The target is a translation elongation factor EFTu-like domain-containing protein from Candidatus Kerfeldbacteria.

Target sequence: MGIQGGNLEDFRGKVIKVFNHIRCVGIEVKKGTLNKGDILMFVKDGSLSLRNPKVYKYTQRIDSIEIDHQPVDKVEKRQRCGVKINIPIPGTLPPNGAVVTRVPAG

Starting nanobody, numbered sequentially: EVQLVESGGGQVETGGSLRLSCQASGSLSRYFLMAWFRQRPGKEREFVATIYIDNGATTYGSSVKGRFTISRDNAKSTVYLQMNSLKPEDTAVYYCYANWRYGPSWGQGTQVTVSS

This is the structural model for those sequences.
């Protein structure tokens, strides 16, 4: 049974794979549903430096989603999908283990 | 809403210096990072420099490292690109870029022309 969907409608995902050559990441949905058009924020705290902590943060609208190379409009809990990352800065794809949350459309 | 307004472009001789400014709407603290890109004639837009707003960390493209410096002034909500030892190859339209909670935003660009 567990917690009801209303209080769990918040989306959460985790980056489980990074595809540098095609600039995509694999996301596993942990809570809620990922929908085409959602704005996702990727966050990873990877710094050990207290003087200069390094936190990866990046936000992007997701215009296409694939499961097993097939385009889909939504991804459910426990499913895994691929999404294209459009950040134009070299070496800045969301890292493995990044937490993924949905940002309300502004 | 994000507005990014670049300024400081112009013509300069080889070996000269120029400082670009990007004034961002709202406090700089609202952004995750800000960056400069450029588009040289006949080329695709390429990365120049970035600054991470929370800790001030910077990175540079290999063709500009050692000559260009990205910096910021939080009080003026402005990010700068100091360009020294300019070469004709640095001739381009320079664009300001920001990423924040709602995604990326681009400025309109400012022209830099480096003459021989």
């Amino acid at each position: 049974m567990g917690i009801q969907g209303g209080n769990l409608e918040d989306f959460r995902g985790k980056v489980i794979k990074v595809f540098n050559h095609i600039r995509c990441v694999g996301i596993e949905v942990k809570k809620g549903t990922l929908n085409k058009g959602d704005i996702l924020m990727f966050v990873k705290d990877g710094s050990l430096s207290l003087r200069n902590p390094k936190v990866y943060k990046y936000t992007q609208r997701i215009d296409s989603i694939e499961i097993d190379h097939q385009p889909v409009d939504k991804v459910e809990k426990r499913q895994r999908c691929g999404v294209k990352i459009n950040i134009p800065i070299p070496g800045t794809l969301p890292p493995n283990g990044a937490v993924v949350t949905r940002v309300p459309a502004g | 809403e994000v507005q990014l307004v670049e300024s400081g472009g112009g013509q300069v001789e080889t070996g000269g210096s120029l400082r670009l400014s990007c004034q961002a709407s709202g406090s700089l603290s609202r952004y995750f990072l800000m960056a400069w890109f450029r588009q040289r004639p006949g080329k695709e837009r390429e990365f120049v420099a970035t600054i991470y707003i929370d800790n001030g960390a910077t990175t540079y493209g290999s063709s500009v490292k050692g000559r260009f410096t990205i910096s910021r002034d939080n009080a003026k909500s402005t990010v700068y690109l100091q360009m020294n030892s300019l070469k004709p190859e640095d001739t381009a339209v320079y664009y300001c870029y920001a990423n924040w909670r709602y995604g990326p935003s681009w400025g309109q660009g400012t022209q830099v022309t480096v003459s021989s």

All structures and binding outcomes here are computed, not measured.

## Variant 1: G103F

G103F replaces a CDR3 glycine that grazes target Thr59. The prediction is a worse binder, so the starting design remains the template. Phe103 finds no steady contact, and the nanobody shifts, losing the hydrogen bonds from its Asn99 and Arg101 to target Thr59. The original pose may lack room for a ring here.

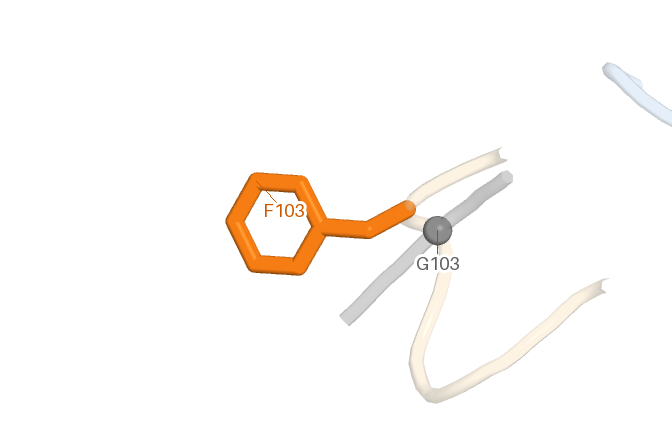
G103F, with the old side chain gray and the new one orange; target residues, blue in close-ups, are too distant to appear. Dashes in these pictures mark polar contacts in a single prediction; the text counts only contacts that most of the models share.

## Variant 2: N55S

In CDR2, Asn55 packs against target Asn52 and hydrogen-bonds to the backbone of target Pro53. With N55S, the modelled complex seems more tightly bound, and this becomes the template. Ser55 only brushes those residues, so the contacts do not explain the gain.

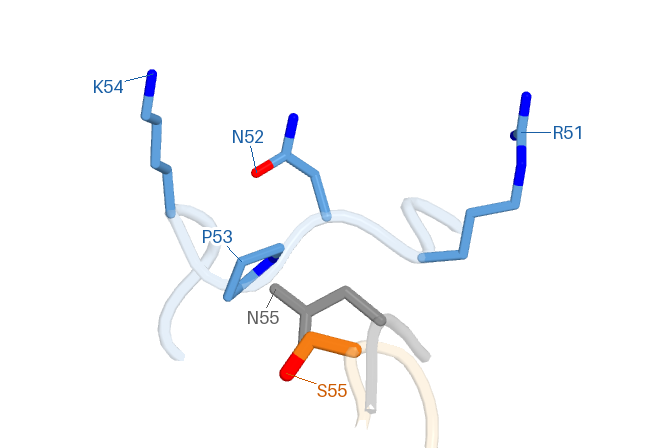
N55S beside target Arg51, Asn52, Pro53 and Lys54.

## Variant 3: G103D

G103D puts an acid in place of the glycine near target Thr59. After this replacement, the binder is predicted to bind more loosely. Asp103 forms a salt bridge with target Arg61, but the pose moves and both hydrogen bonds to Thr59 again disappear. The new charge pair apparently cannot compensate.

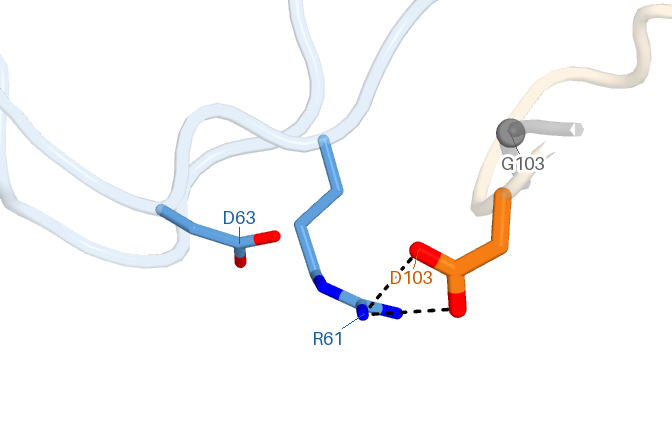
G103D with target Arg61 and Asp63.

## Variant 4: L33G

L33G removes the CDR1 side chain that rests against target Ile89. In this variant, predicted binding is far weaker than in the template. No reliable pose emerges. Glycine probably leaves the hydrophobic Ile89 less covered and may also loosen the loop.

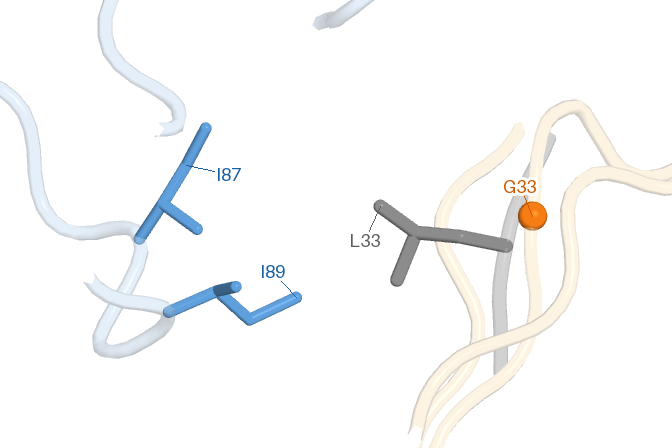
L33G with target Ile87 and Ile89.

## Variant 5: D54S

Asp54 in CDR2 has no persistent contact with the target. The prediction for D54S is a neutral change, and the template stays. Ser54 also lacks a partner, consistent with a position that contributes little in this design.

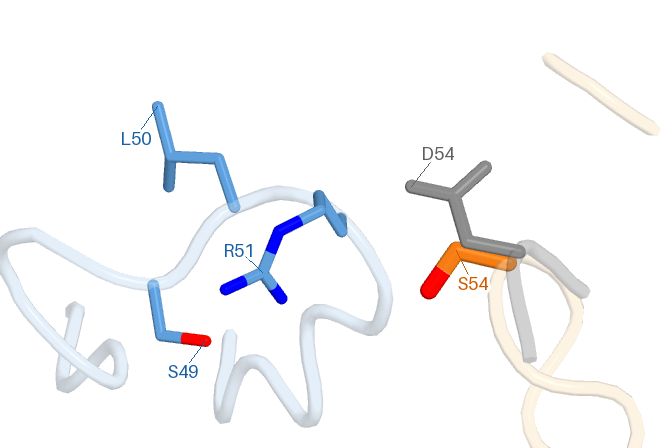
D54S near target Ser49, Leu50 and Arg51.

## Variant 6: S55N/W100D

S55N/W100D restores asparagine near target Asn52 and Pro53 and replaces a CDR3 tryptophan that skims target Thr59. With this pair, the modelled complex seems more loosely bound. Asn55 lightly touches target Pro53 and Lys54, while Asp100 remains marginal to Thr59. Undoing N55S could account for the decline, leaving the effect of W100D uncertain.

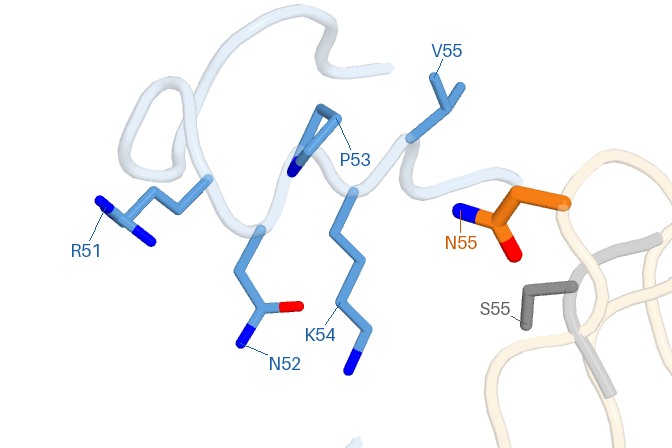
S55N alongside target Arg51 through Val55.

## Variant 7: Y97D

Tyr97, at the base of CDR3, lies against target Pro88. After Y97D, the binder is expected to bind far more loosely. The model finds no convincing placement. Aromatic rings pack well on proline, and a short, charged side chain is probably a poor substitute beside this nonpolar loop.

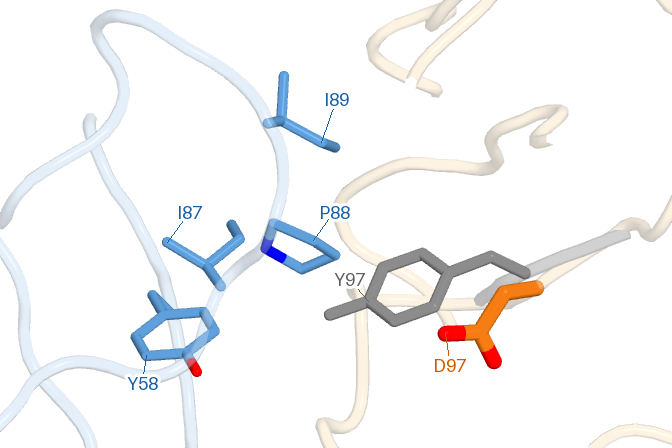
Y97D with target Tyr58, Ile87, Pro88 and Ile89.

## Variant 8: Y97F/N99Y

Y97F/N99Y alters the tyrosine on target Pro88 and the asparagine that packs on target Tyr58 and hydrogen-bonds to the Thr59 backbone. Predicted binding in this variant is much weaker than in the template. The pose is unresolved. Because Phe97 retains a ring, the bulk of Tyr99 and the loss of the amide are the likelier causes, although neither replacement is tested alone.

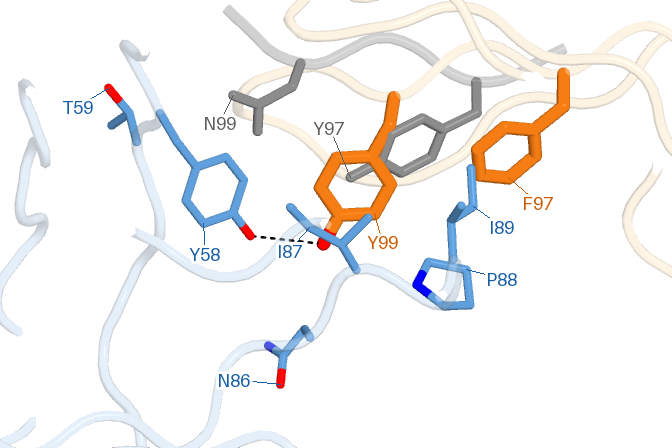
Y97F/N99Y with target Tyr58, Thr59 and Asn86 through Ile89.

## Variant 9: Y52T/Y97I

Y52T/Y97I replaces Tyr52, which only just reaches target Thr92, and Tyr97, which covers target Pro88. The prediction is a far worse binder. Again there is no dependable pose. Branched isoleucine may not match a flat ring against proline, but Y52T could share the responsibility.

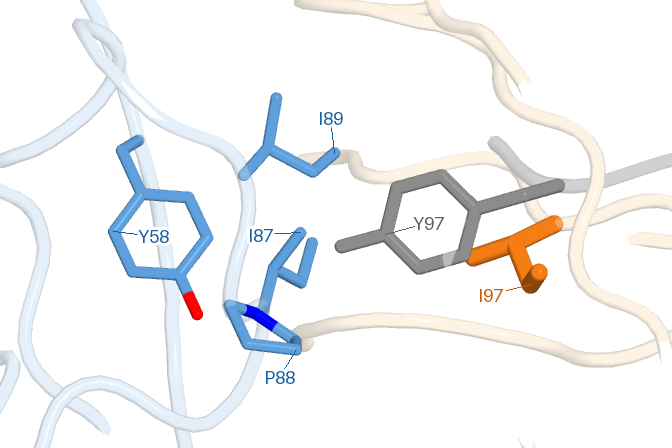
Y97I with target Tyr58, Ile87, Pro88 and Ile89.

## Variant 10: R101Y/G103R

Arg101 packs on target Val103 and bonds through its backbone to target Thr59, which binder Gly103 grazes. With R101Y/G103R, the modelled complex seems less tightly bound. Tyr101 leans on Thr59, Arg103 has no stable partner, and the binder's Asn99 loses its hydrogen bond as the pose shifts. The movement resembles that in the other Gly103 variants, which points toward G103R.

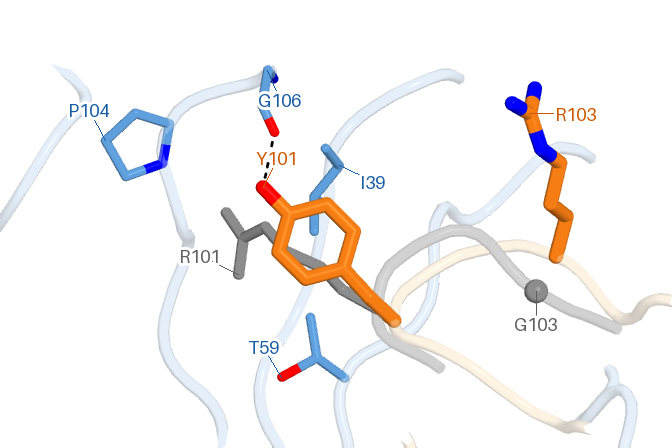
R101Y/G103R with target Ile39, Thr59, Pro104 and Gly106.

## Variant 11: R101Y

R101Y alone replaces the arginine that contacts target Thr59 and Val103. After this replacement, the binder is predicted to bind tighter, and it becomes the template. Tyr101 keeps the backbone hydrogen bond and spreads over target Met41, Val103 and Pro104, a nonpolar patch that plausibly suits a ring better than a charged chain. The contrast with the preceding variant attributes that loss to G103R.

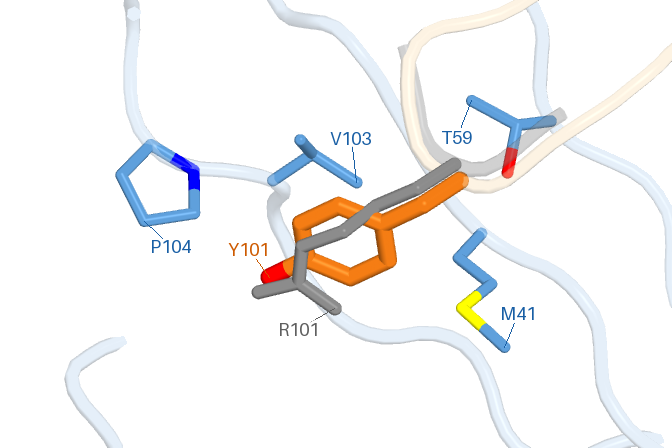
R101Y with target Met41, Thr59, Val103 and Pro104.

## Variant 12: F32L

Phe32 in CDR1 packs against target Met41, Lys57 and Tyr58. In the F32L variant, predicted binding is far weaker than in the template. Leu32 contacts target Tyr56 instead, and the displaced binder loses the hydrogen bond from its Asn99 to target Thr59. Hydrophobicity alone seems insufficient, and the ring's shape may matter.

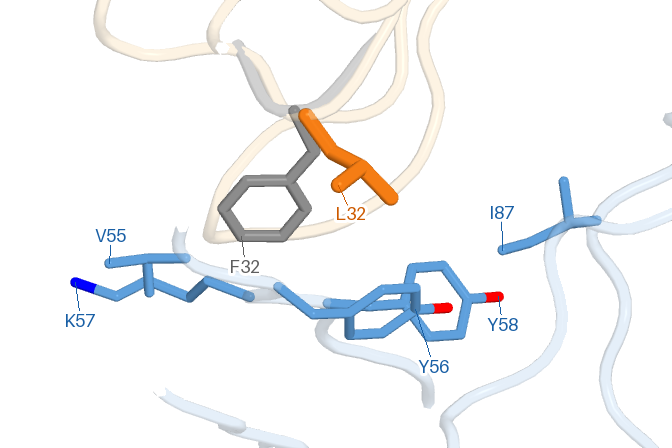
F32L with target Val55 through Tyr58 and Ile87.

## Variant 13: F32E

F32E introduces an acid where the ring meets target Met41, Lys57 and Tyr58. The prediction is a much worse binder. No credible pose is found. Although glutamate could in principle pair with Lys57, it probably cannot replace the ring's packing.

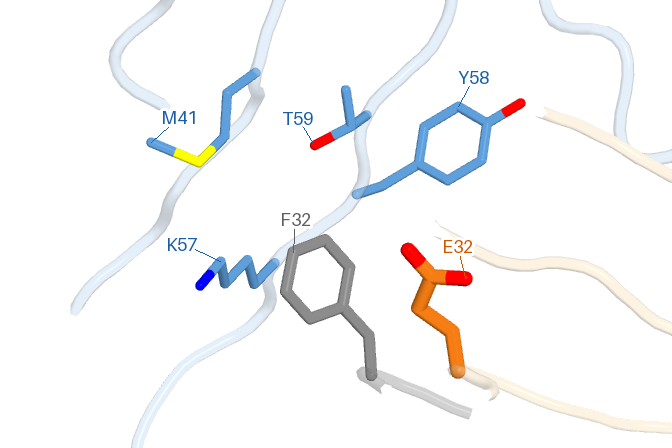
F32E with target Met41, Lys57, Tyr58 and Thr59.

## Variant 14: F32H/L33F

F32H/L33F changes the same phenylalanine together with the leucine on target Ile89. With both replacements, the modelled complex seems more tightly bound, and it becomes the template. His32 packs on target Lys57 and Tyr58 and hydrogen-bonds to Thr59, while Phe33 spans target Tyr58, Ile87 and Ile89. Binder Trp106 loses its packing on target Pro88. A polar ring and broader hydrophobic coverage may both help, but their contributions cannot be separated.

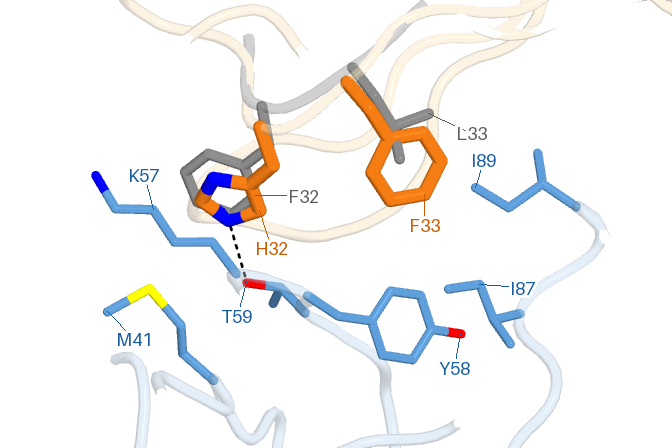
F32H/L33F with target Met41, Lys57, Tyr58, Thr59, Ile87 and Ile89.

## Variant 15: D54E/Y101L

In the present template, Asp54 forms a salt bridge with target Lys57, and Tyr101 covers target Met41, Val103 and Pro104. After D54E/Y101L, the binder is expected to bind about as before, so the template stays. Glu54 merely brushes target Val55 and Lys57, and Leu101 retains the Val103 contact and the backbone bond to target Thr59. The lost contacts appear dispensable here.

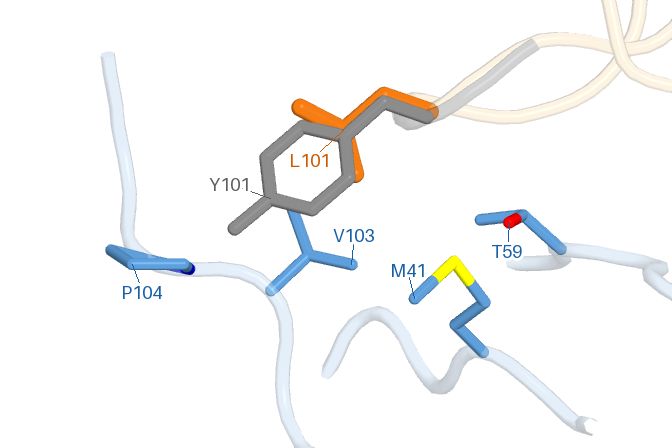
Y101L with target Met41, Thr59, Val103 and Pro104.

## Variant 16: Y101L/P104E

Y101L/P104E replaces the same tyrosine and a CDR3 proline at the edge of target Thr59. Predicted binding in this variant is about as strong as in the template, which is retained. Leu101 again holds target Thr59 and Val103, Glu104 grazes target Pro88, and binder Trp106 returns to Pro88. Together, these leucine variants suggest that position 101 does not require a ring.

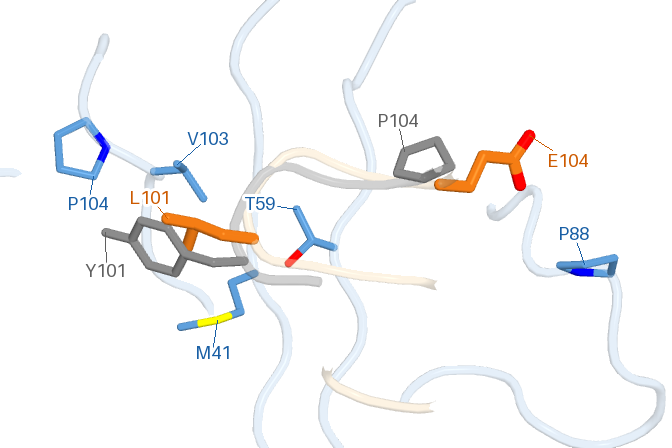
Y101L/P104E with target Met41, Thr59, Pro88, Val103 and Pro104.

## Variant 17: H32Q

H32Q replaces the histidine that packs on target Lys57 and Tyr58 and hydrogen-bonds to Thr59. The prediction is a far worse binder. Gln32 touches target Tyr58 and bonds to the Thr59 backbone, but the pose changes. Binder Phe33 and Asn99 leave Tyr58, and Asn99 trades its bond with Thr59 for one with target Asn86. As with leucine and glutamate, the missing ring is a plausible cause.

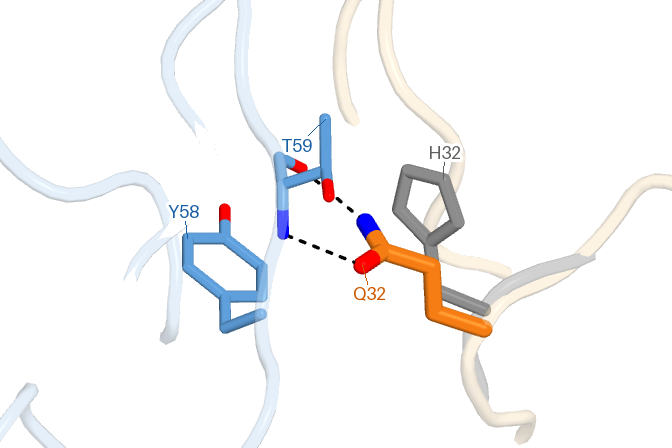
H32Q with target Tyr58 and Thr59.

## What the predictions favor

The best design carries F32H/L33F/N55S/R101Y. It has a confidently modelled interface and is predicted to bind far better than the starting nanobody.

Final sequence: EVQLVESGGGQVETGGSLRLSCQASGSLSRYHFMAWFRQRPGKEREFVATIYIDSGATTYGSSVKGRFTISRDNAKSTVYLQMNSLKPEDTAVYYCYANWYYGPSWGQGTQVTVSS

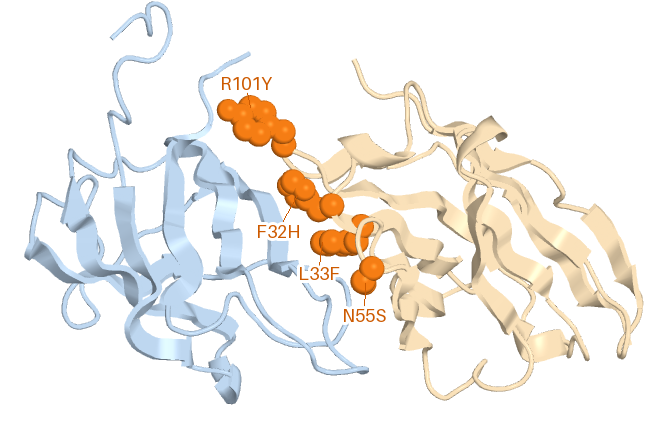
The final complex, with the target pale blue, the binder pale orange and the side chains that differ from the start as orange spheres.

The predictions favor nonpolar coverage of the target loop from Ile87 to Pro90, supplied by binder Phe33, Phe37, Phe47, Thr50, Tyr52 and Tyr97. Position 33 appears to need a substantial hydrophobic side chain, and position 97 is best left as tyrosine, although only aspartate is tested there alone.

Along the target strand from Lys57 to Thr59, they favor a ring at binder position 32, either phenylalanine or histidine paired with Phe33. They also favor preserving the hydrogen bonds to Thr59 from binder Asn99 and the CDR3 backbone, since every shifted, weaker model loses the Asn99 bond. Against target Val103, binder position 101 does better with tyrosine than arginine and appears to tolerate leucine. Serine is preferred over asparagine at binder position 55, while position 54 seems permissive.

The replacements to avoid are leucine, glutamate or glutamine at binder position 32, glycine at 33, aspartate at 97, and phenylalanine, aspartate or arginine in place of Gly103. In these models, a new salt bridge or hydrogen bond does not repay displacing the binder from its hold on target Thr59.